A nanobody against an SCP2 sterol-binding domain

The target is an SCP2 sterol-binding domain-containing protein from Deinococci.

Target sequence: MTAKELLLRMPEALDATAAGATSAVVQYEISEPVHHVLAGGELQALEGRASEPDLTVTIADTDLVELFHGRLNPMTAFMSGRLKVGGDIALAQRLVGFFDQEAMTSWAPEAEAAEASA

Starting nanobody: EVQLVESGGGLVQTGDSLRLSCAASGSDFSFFSLAWFRQAPGKQRELVARVDSGGSTEYADFAKVRFTISRDTAKQTVYLQMSSLRPEDTAVYYCAVEFLFFYYWGQGTQVTVSS

Predicted complex (target, then binder):
Amino acid sequence: MTAKELLLRMPEALDATAAGATSAVVQYEISEPVHHVLAGGELQALEGRASEPDLTVTIADTDLVELFHGRLNPMTAFMSGRLKVGGDIALAQRLVGFFDQEAMTSWAPEAEAAEASA
Amino acid sequence: EVQLVESGGGLVQTGDSLRLSCAASGSDFSFFSLAWFRQAPGKQRELVARVDSGGSTEYADFAKVRFTISRDTAKQTVYLQMSSLRPEDTAVYYCAVEFLFFYYWGQGTQVTVSS
């Protein structure tokens, strides 16, 4: 799957109970921008840019795919500037708990990951 | 490359206490949420506790009374203090960094609680 396809599919993995009443707009600056709108236990994934994002994530498409595969260390990517995060950093730390990690891992199986890295 | 190294596991008896430690080599934890997970044989990995960069904590229901997570920013280390251990706490305990939608995992440390 491409970086854009992964981001657009993420609503399928939302844990509405964990997300609770959190409201957030997350902008992803990849080759074709995408944004997430979280509100009321629902997530919309939309193409293009949001007007007032709470959080902006800047990363190359291939690096985002590698993060999903677990082949790129997010700490290393952040410290080296490959992953840039601007805005509400506290939100960035909470987002991981809102998603079913097993579901998202199933989207990038090892065979699909090998094709993506080619 | 950043590595997470867990330590402090071992064989203990019911009622004992243990403190697990997780240290990062080559990185600054200041901007990340840190968590402990555990995986018992034949079960899925489950959250034990997490602590964000501001010191706010979250615990699984089974851990709220008996376990305490803390972080030491000067040592770049996260701890899990476990008290009143029971045989059902037997598992491999994993340290994790949490950022955006991603986990980065340590290798794990075995905790075994005998009756």
């Amino acid at each position: 799957m491409t970086a854009k396809e992964l981001l657009l599919r993420m609503p399928e993995a939302l844990d509405a109970t964990a997300a609770g009443a959190t409201s957030a707009v997350v902008q992803y600056e990849i080759s074709e921008p995408v944004h997430h709108v979280l509100a009321g236990g629902e997530l919309q994934a939309l193409e293009g840019r949001a007007s007032e994002p709470d959080l902006t994530v800047t990363i190359a498409d291939t690096d985002l795919v590698e993060l999903f595969h677990g082949r790129l260390n997010p700490m290393t990517a952040f410290m080296s500037g490959r992953l840039k995060v601007g805005g509400d950093i506290a939100l960035a730390q909470r987002l991981v708990g809102f998603f079913d990690q097993e579901a998202m891992t199933s989207w990038a199986p090892e065979a699909e990951a090998a094709e993506a890295s080619a | 490359e950043v590595q997470l190294v867990e330590s402090g596991g071992g064989l203990v008896q019911t009622g004992d206490s243990l403190r697990l430690s997780c240290a990062a080599s080559g990185s600054d934890f200041s901007f990340f949420s840190l968590a402990w997970f555990r995986q018992a044989p034949g079960k899925q990995r489950e959250l034990v506790a997490r602590v964000d960069s501001g010191g706010s904590t979250e615990y699984a229901d089974f851990a709220k009374v008996r376990f305490t997570i803390s972080r030491d920013t000067a040592k770049q280390t996260v701890y899990l203090q476990m008290s009143s251990l029971r045989p059902e706490d037997t598992a491999v305990y994993y340290c994790a960094v949490e950022f955006l939608f991603f986990y980065y995992w340590g290798q794990g440390t075995q905790v075994t609680v005998s009756s």

The nanobody, numbered sequentially rather than by an antibody scheme, sits with CDR3 against a largely hydrophobic surface. Its Phe99, Leu100, Phe101 and Phe102 meet target side chains including Val85, Val57, Met10 and Phe68, respectively, and the Leu100 backbone hydrogen-bonds to the backbone of target Ala92 and Val96. Alongside, CDR1 covers target Met75, Phe78 and Gln93.

All structures and changes in binding described here come from calculation, not experiment. Each design carries replacements in the nanobody and is compared with the parent, the best design up to that point.

1. Combining p.Phe29Ser, p.Phe101Val and p.Phe102Leu gives a large predicted loss. In the parent, Phe29 only grazes target Met75, but Phe101 meets target Met10, Tyr28 and Phe99, and Phe102 meets target Leu64, Leu67 and Phe68. No reliable pose emerges. Reduced hydrophobic bulk may be responsible, though no single replacement can be blamed.

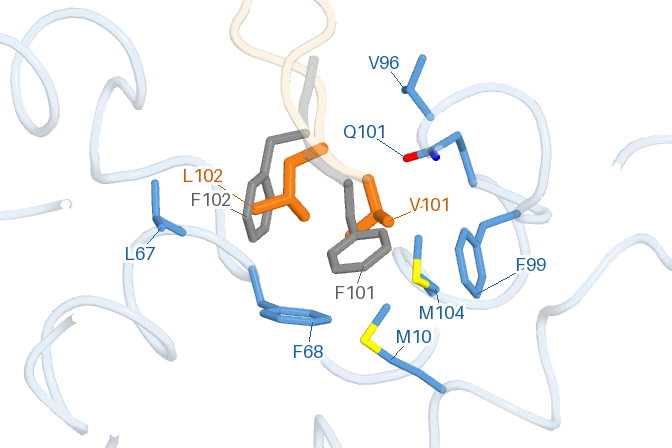
Close-up of p.Phe101Val and p.Phe102Leu near target Met10, Leu67, Phe68 and Phe99, with old side chains gray, new ones orange and target residues blue. These views use one predicted model apiece and draw its polar contacts as dashes; the discussion ignores those that don't recur across predictions.

2. The replacement p.Phe32Ala is disfavored by the calculation. Phenylalanine lies against target Met75 and Phe78 in CDR1's part of the interface, whereas alanine reaches only Met75. A methyl group is probably too small to cover this nonpolar patch.

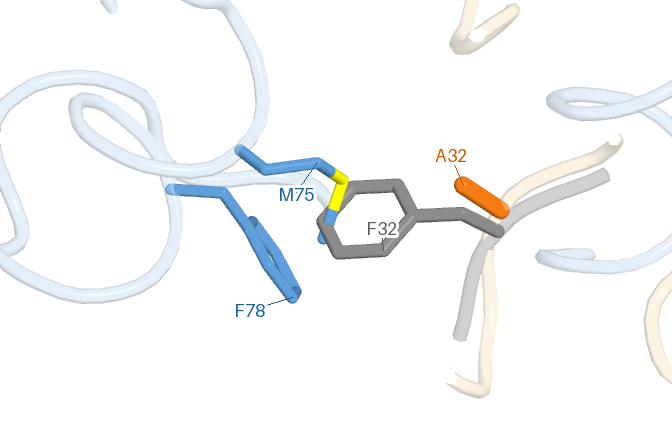
The p.Phe32Ala site beside target Met75 and Phe78.

3. With p.Glu98Gly in CDR3, predicted binding is essentially unchanged, and the parent stays. Glutamate rests on target Val96, which glycine hardly reaches, so this side chain seems to contribute little.

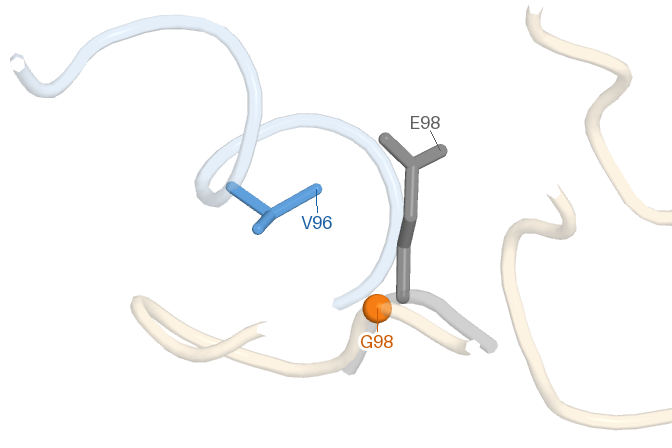
Target Val96 and the p.Glu98Gly site.

4. Together, p.Ser33Asp, p.Glu98Pro and p.Tyr104Arg make no appreciable difference to the prediction and are not kept. Asp33 trades serine's contact with target Gln93 for a backbone-mediated hydrogen bond, and Pro98 still meets target Val96. Arg104 retains target Asn73 but loses Pro74. The set is tolerated, although opposing effects could be cancelling.

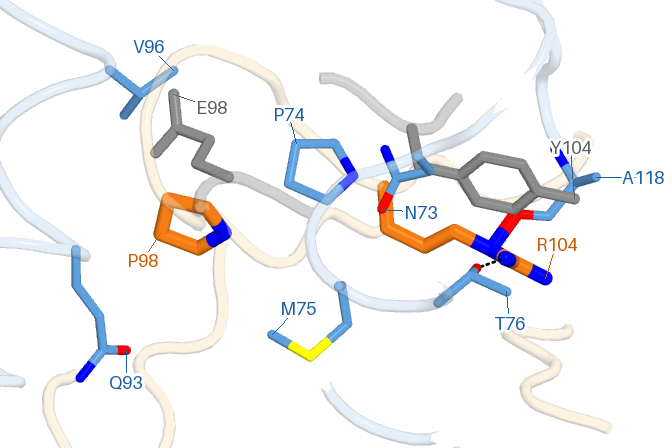
The p.Tyr104Arg and p.Glu98Pro sites with target Asn73, Pro74 and Val96.

5. A predicted loss follows p.Glu98Leu. Leucine touches target Val96 just as glutamate does, but binder Phe99 loses target Phe78 while gaining Ala92, and binder Leu100 loses target Leu83. Since glycine is tolerated here, the cost may come from leucine unsettling its neighbors.

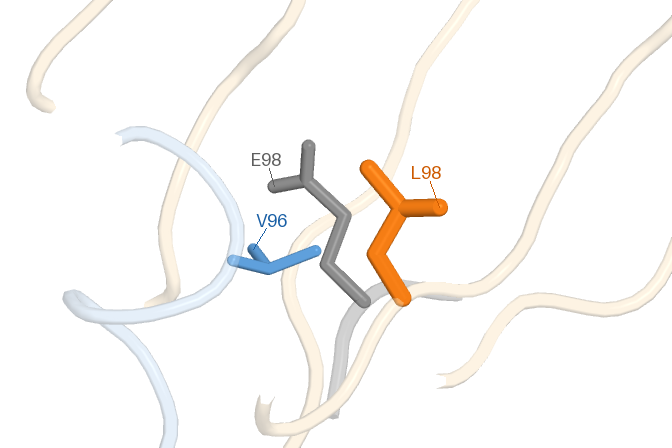
Close-up of p.Glu98Leu next to target Val96.

6. Introducing p.Tyr103Pro is expected to hurt. The CDR3 tyrosine leans on target Val96 and Gln101, while proline merely brushes target Pro74 and Gln101. Losing the ring's coverage is a likely cause, and proline may also constrain the loop.

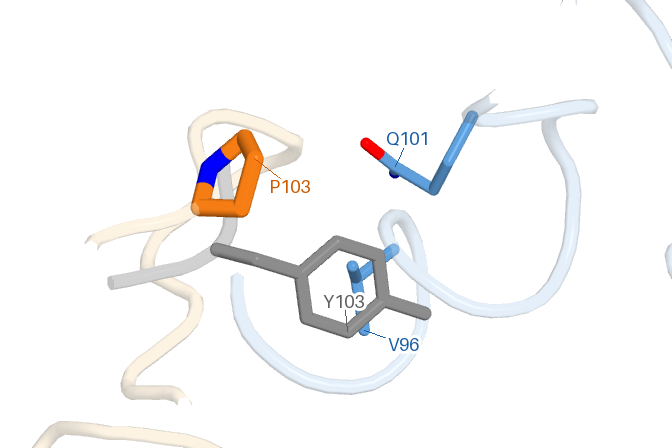
The p.Tyr103Pro site with target Val96 and Gln101.

7. The combination of p.Gly26Ala, p.Phe31Gln and p.Phe102Ser yields a predicted gain and becomes the parent. In CDR1, Ala26 skims target Met79, where glycine had no steady contact, and Gln31 keeps target Phe78 but loses a hydrogen bond to Gln93. In CDR3, Ser102 gives up target Leu64, stays against Phe68 and hydrogen-bonds to the Leu67 backbone. Credit cannot be divided, but the rings at binder positions 31 and 102 appear dispensable in this combination.

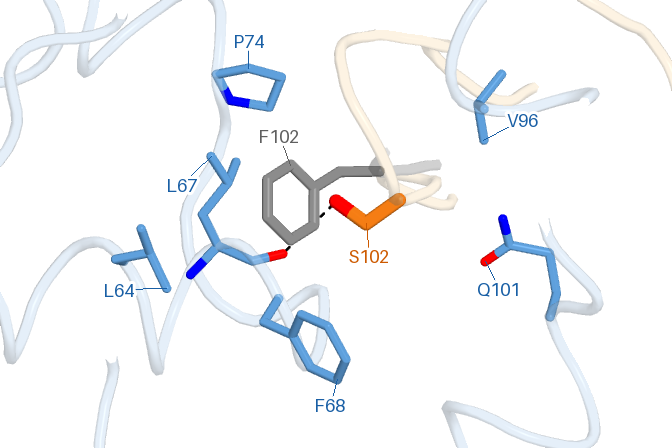
Close-up of p.Phe102Ser among target Leu64, Leu67 and Phe68.

8. The calculation strongly disfavors p.Phe99Arg. The parent's ring sits among target Pro74, Leu83, Val85 and Ala92, and the arginine design cannot be placed with confidence. Burying a charge among these nonpolar side chains is probably too costly.

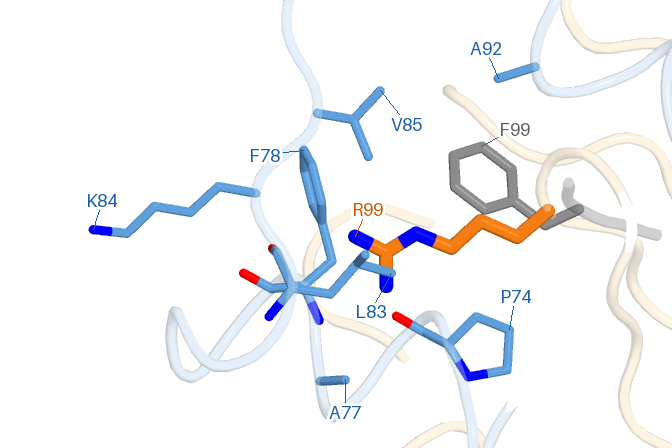
The p.Phe99Arg design laid onto the parent's pose, near target Pro74, Leu83, Val85 and Ala92.

9. For p.Tyr104Ile, the prediction is a loss. Tyrosine lies along target Leu72, Asn73 and Pro74; isoleucine exchanges Leu72 for Met75, and binder Phe32 loses target Pro74. A flat ring may suit this stretch better, but contacts are also gained elsewhere, so the cause is unclear.

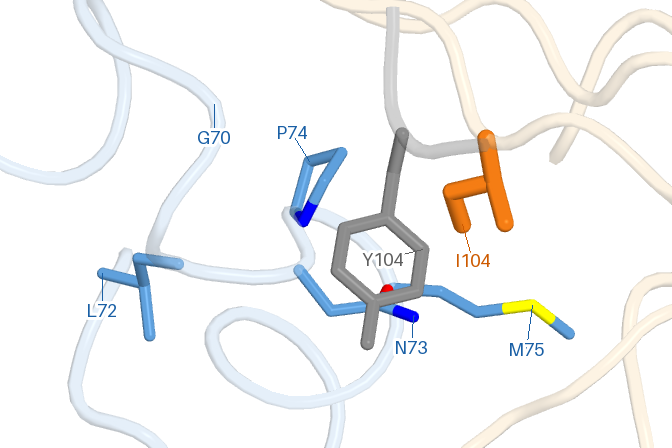
Target Leu72, Asn73, Pro74 and Met75 around p.Tyr104Ile.

10. A large loss is predicted for p.Phe32Lys. Phenylalanine covers target Pro74, Met75 and Phe78, and with lysine no dependable pose is found. This patch seems to tolerate a charge even less than the small alanine tried earlier.

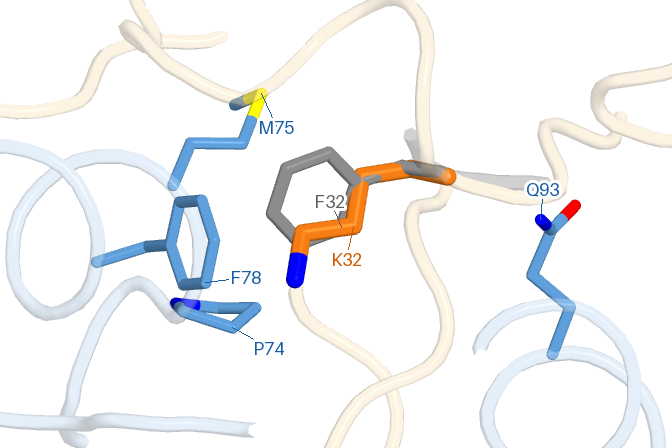
The p.Phe32Lys design laid onto the parent's pose, beside target Pro74, Met75 and Phe78.

11. Making p.Phe101Gly is expected to hurt severely. In this parent the ring contacts target Met10, Tyr28, Leu64, Leu67 and Phe68. Glycine leaves the pose undetermined, suggesting that the ring anchors CDR3, although added backbone flexibility could also contribute.

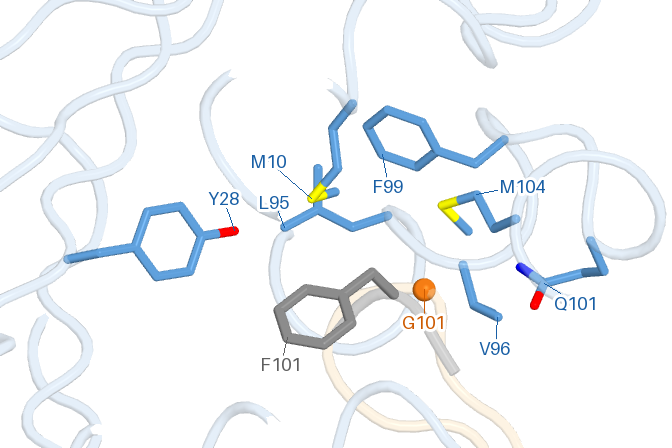
The p.Phe101Gly design laid onto the parent's pose, near target Met10, Tyr28 and Phe99.

12. The replacement p.Ser27Leu brings a large predicted gain and is carried forward. Serine touches target Met75, whereas leucine lies against Met79, a good nonpolar partner. Binder Phe32 also gains target Gln93, and binder Glu98 forms a backbone-mediated hydrogen bond to it. Other contacts lapse, so the benefit may reflect a resettled interface as well as leucine itself.

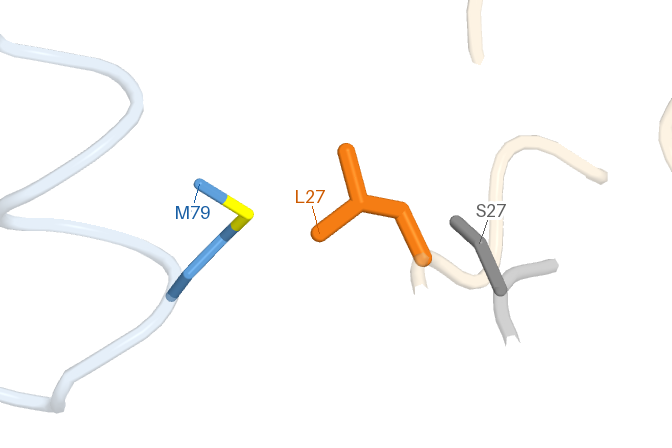
Close-up of p.Ser27Leu by target Met79, with the old binder laid onto the new pose.

13. At the adjacent position, p.Asp28Met is strongly disfavored by the calculation. Aspartate has no steady target contact in the parent, while methionine reaches target Phe78 and Met79. However, the pose shifts: binder Phe99 loses target Met75 and Phe78, and binder Leu100 loses target Pro74. The new CDR1 contact apparently comes at CDR3's expense.

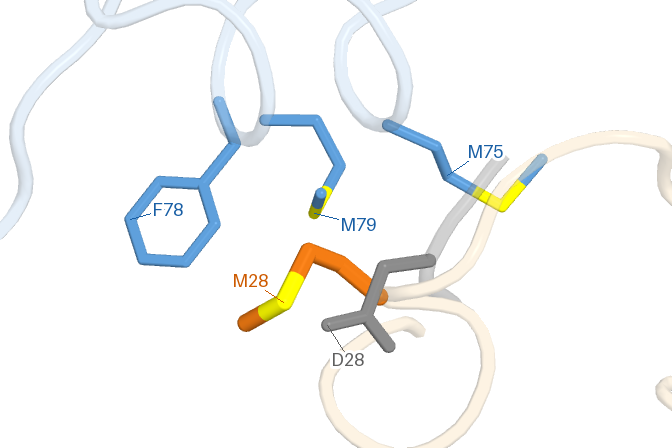
The p.Asp28Met site near target Met75, Phe78 and Met79, with the old binder laid onto the new pose.

14. Jointly, p.Phe29Met, p.Leu100Phe and p.Tyr104Asn produce a large predicted loss. Phe100 keeps leucine's contacts and backbone hydrogen bonds and adds target Leu55, Val85 and Leu95, while binder Phe99 loses target Val85. Asn104 hydrogen-bonds to target Asn73 but gives up Met75 and Met79, and Met29 makes no steady contact. Crowding at position 100 and lost coverage at 104 are both plausible causes.

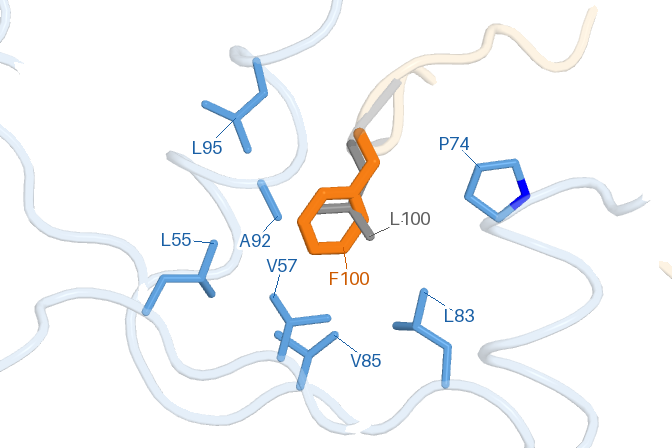
Close-up of p.Leu100Phe among target Leu55, Val57, Val85 and Leu95.

15. The set p.Phe32Trp, p.Leu100Ser and p.Ser102Met is expected to weaken binding greatly. No trustworthy pose is obtained. Serine may be too small and polar for Leu100's place among target Val57, Pro74, Leu83 and Ala92. Equally, tryptophan could crowd target Met75 and Phe78, or methionine the space that Ser102 occupies by target Pro74.

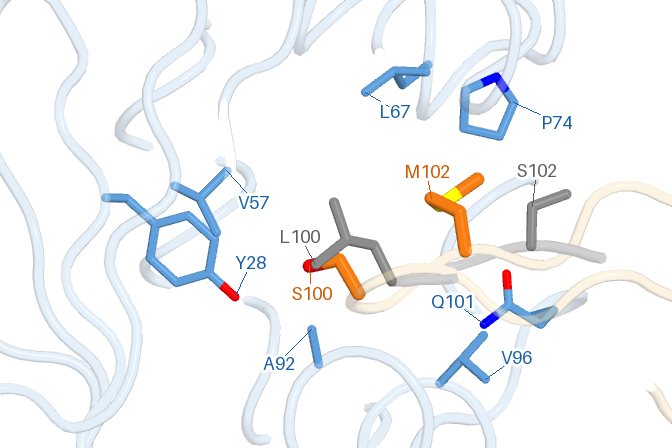
The p.Leu100Ser and p.Ser102Met sites with target Val57, Leu67, Pro74 and Ala92.

16. On its own, p.Phe32Leu is favored by the calculation, and this design becomes the parent. Leucine keeps target Met75, Ile89 and Gln93 but releases Phe78, and binder Phe101 loses target Leu67 and Phe68. These losses do not explain the gain. Leucine may simply fit better, with more nonpolar bulk than alanine and none of lysine's charge.

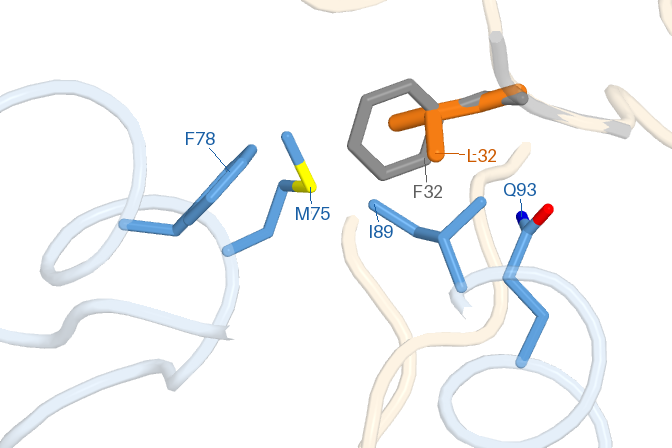
Target Met75, Phe78, Ile89 and Gln93 around p.Leu32, the product of p.Phe32Leu.

17. With p.Leu32Asn, p.Ser102Phe and p.Tyr104Arg, the predicted loss is large. The complex cannot be modelled reliably. Polar side chains replace Leu32, against target Met75 and Ile89, and Tyr104, against target Met75 and Met79, while a ring returns beside target Pro74. Arg104 and Phe102 each appeared in earlier viable models, which casts suspicion on Asn32, but the parent has since changed.

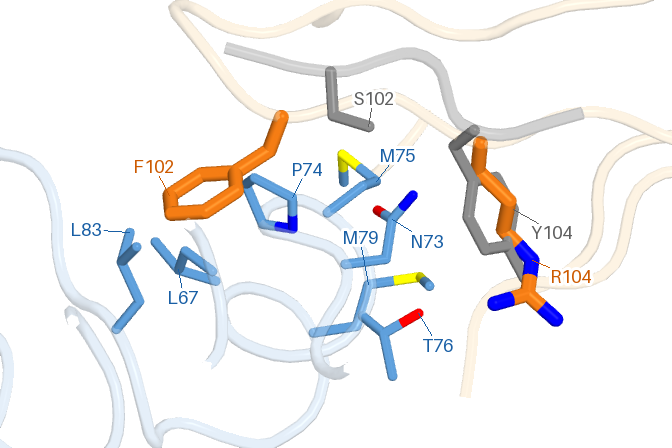
The p.Ser102Phe and p.Tyr104Arg sites laid onto the parent's pose, near target Pro74, Met75 and Met79.

18. The calculation weighs heavily against p.Phe99Met. Methionine retains target Pro74, Met75 and Phe78 but misses Leu83 and Val85, which the ring reaches. As with arginine, a flexible chain substitutes poorly, suggesting that shape matters here as well as hydrophobicity.

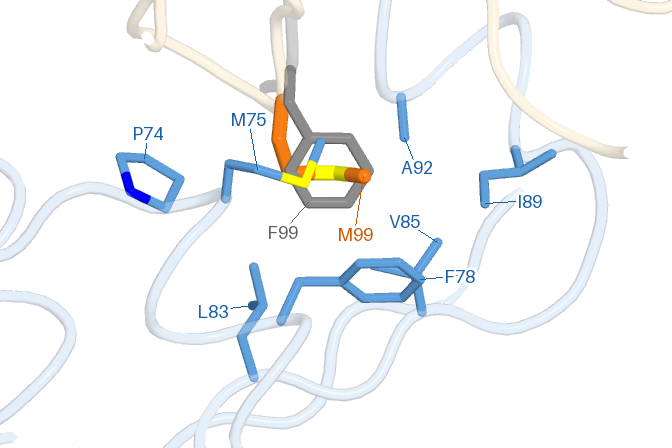
Close-up of p.Phe99Met with target Pro74, Phe78, Leu83 and Val85.

The best design overall is design 16, which carries p.Gly26Ala, p.Ser27Leu, p.Phe31Gln, p.Phe32Leu and p.Phe102Ser. It shows a large predicted gain over the start, and its interface is modelled with confidence.

Final nanobody: EVQLVESGGGLVQTGDSLRLSCAASALDFSQLSLAWFRQAPGKQRELVARVDSGGSTEYADFAKVRFTISRDTAKQTVYLQMSSLRPEDTAVYYCAVEFLFSYYWGQGTQVTVSS

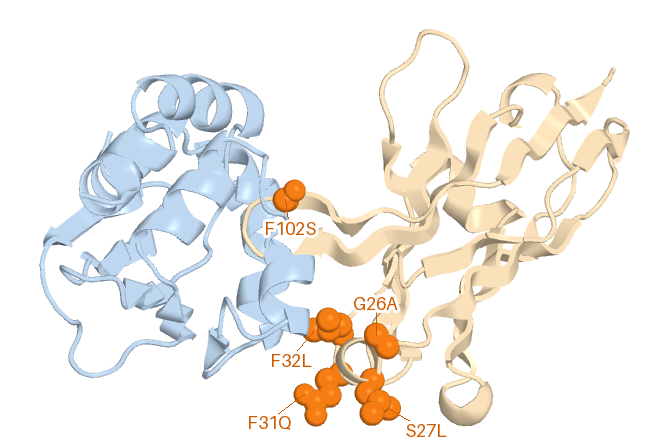
The whole final complex, with the target pale blue, the binder pale orange and side chains that differ from the start as orange spheres.

Against this target, the predictions favor a hydrophobic CDR3 core. Binder position 99 prefers phenylalanine, spanning target Pro74, Met75, Phe78, Leu83 and Val85, and position 101 a ring against target Met10 and Tyr28. Between them, Leu100 meets target Val57 and pairs its backbone with target Ala92 and Val96, although its replacements were tried only in combination. Tyrosines are favored at binder positions 103 and 104, while serine suffices at 102.

In CDR1, the predictions favor leucine at 32, against target Met75, Ile89 and Gln93, and leucine at 27, although its contact with target Met79 is not steady in the final model. They disfavor charge at binder positions 32 and 99, minimal side chains at 32 and 101, and proline at 103. Added hydrophobicity is not favored everywhere: methionine at 28 and leucine at 98 both bring predicted losses, apparently by disturbing the CDR3 core.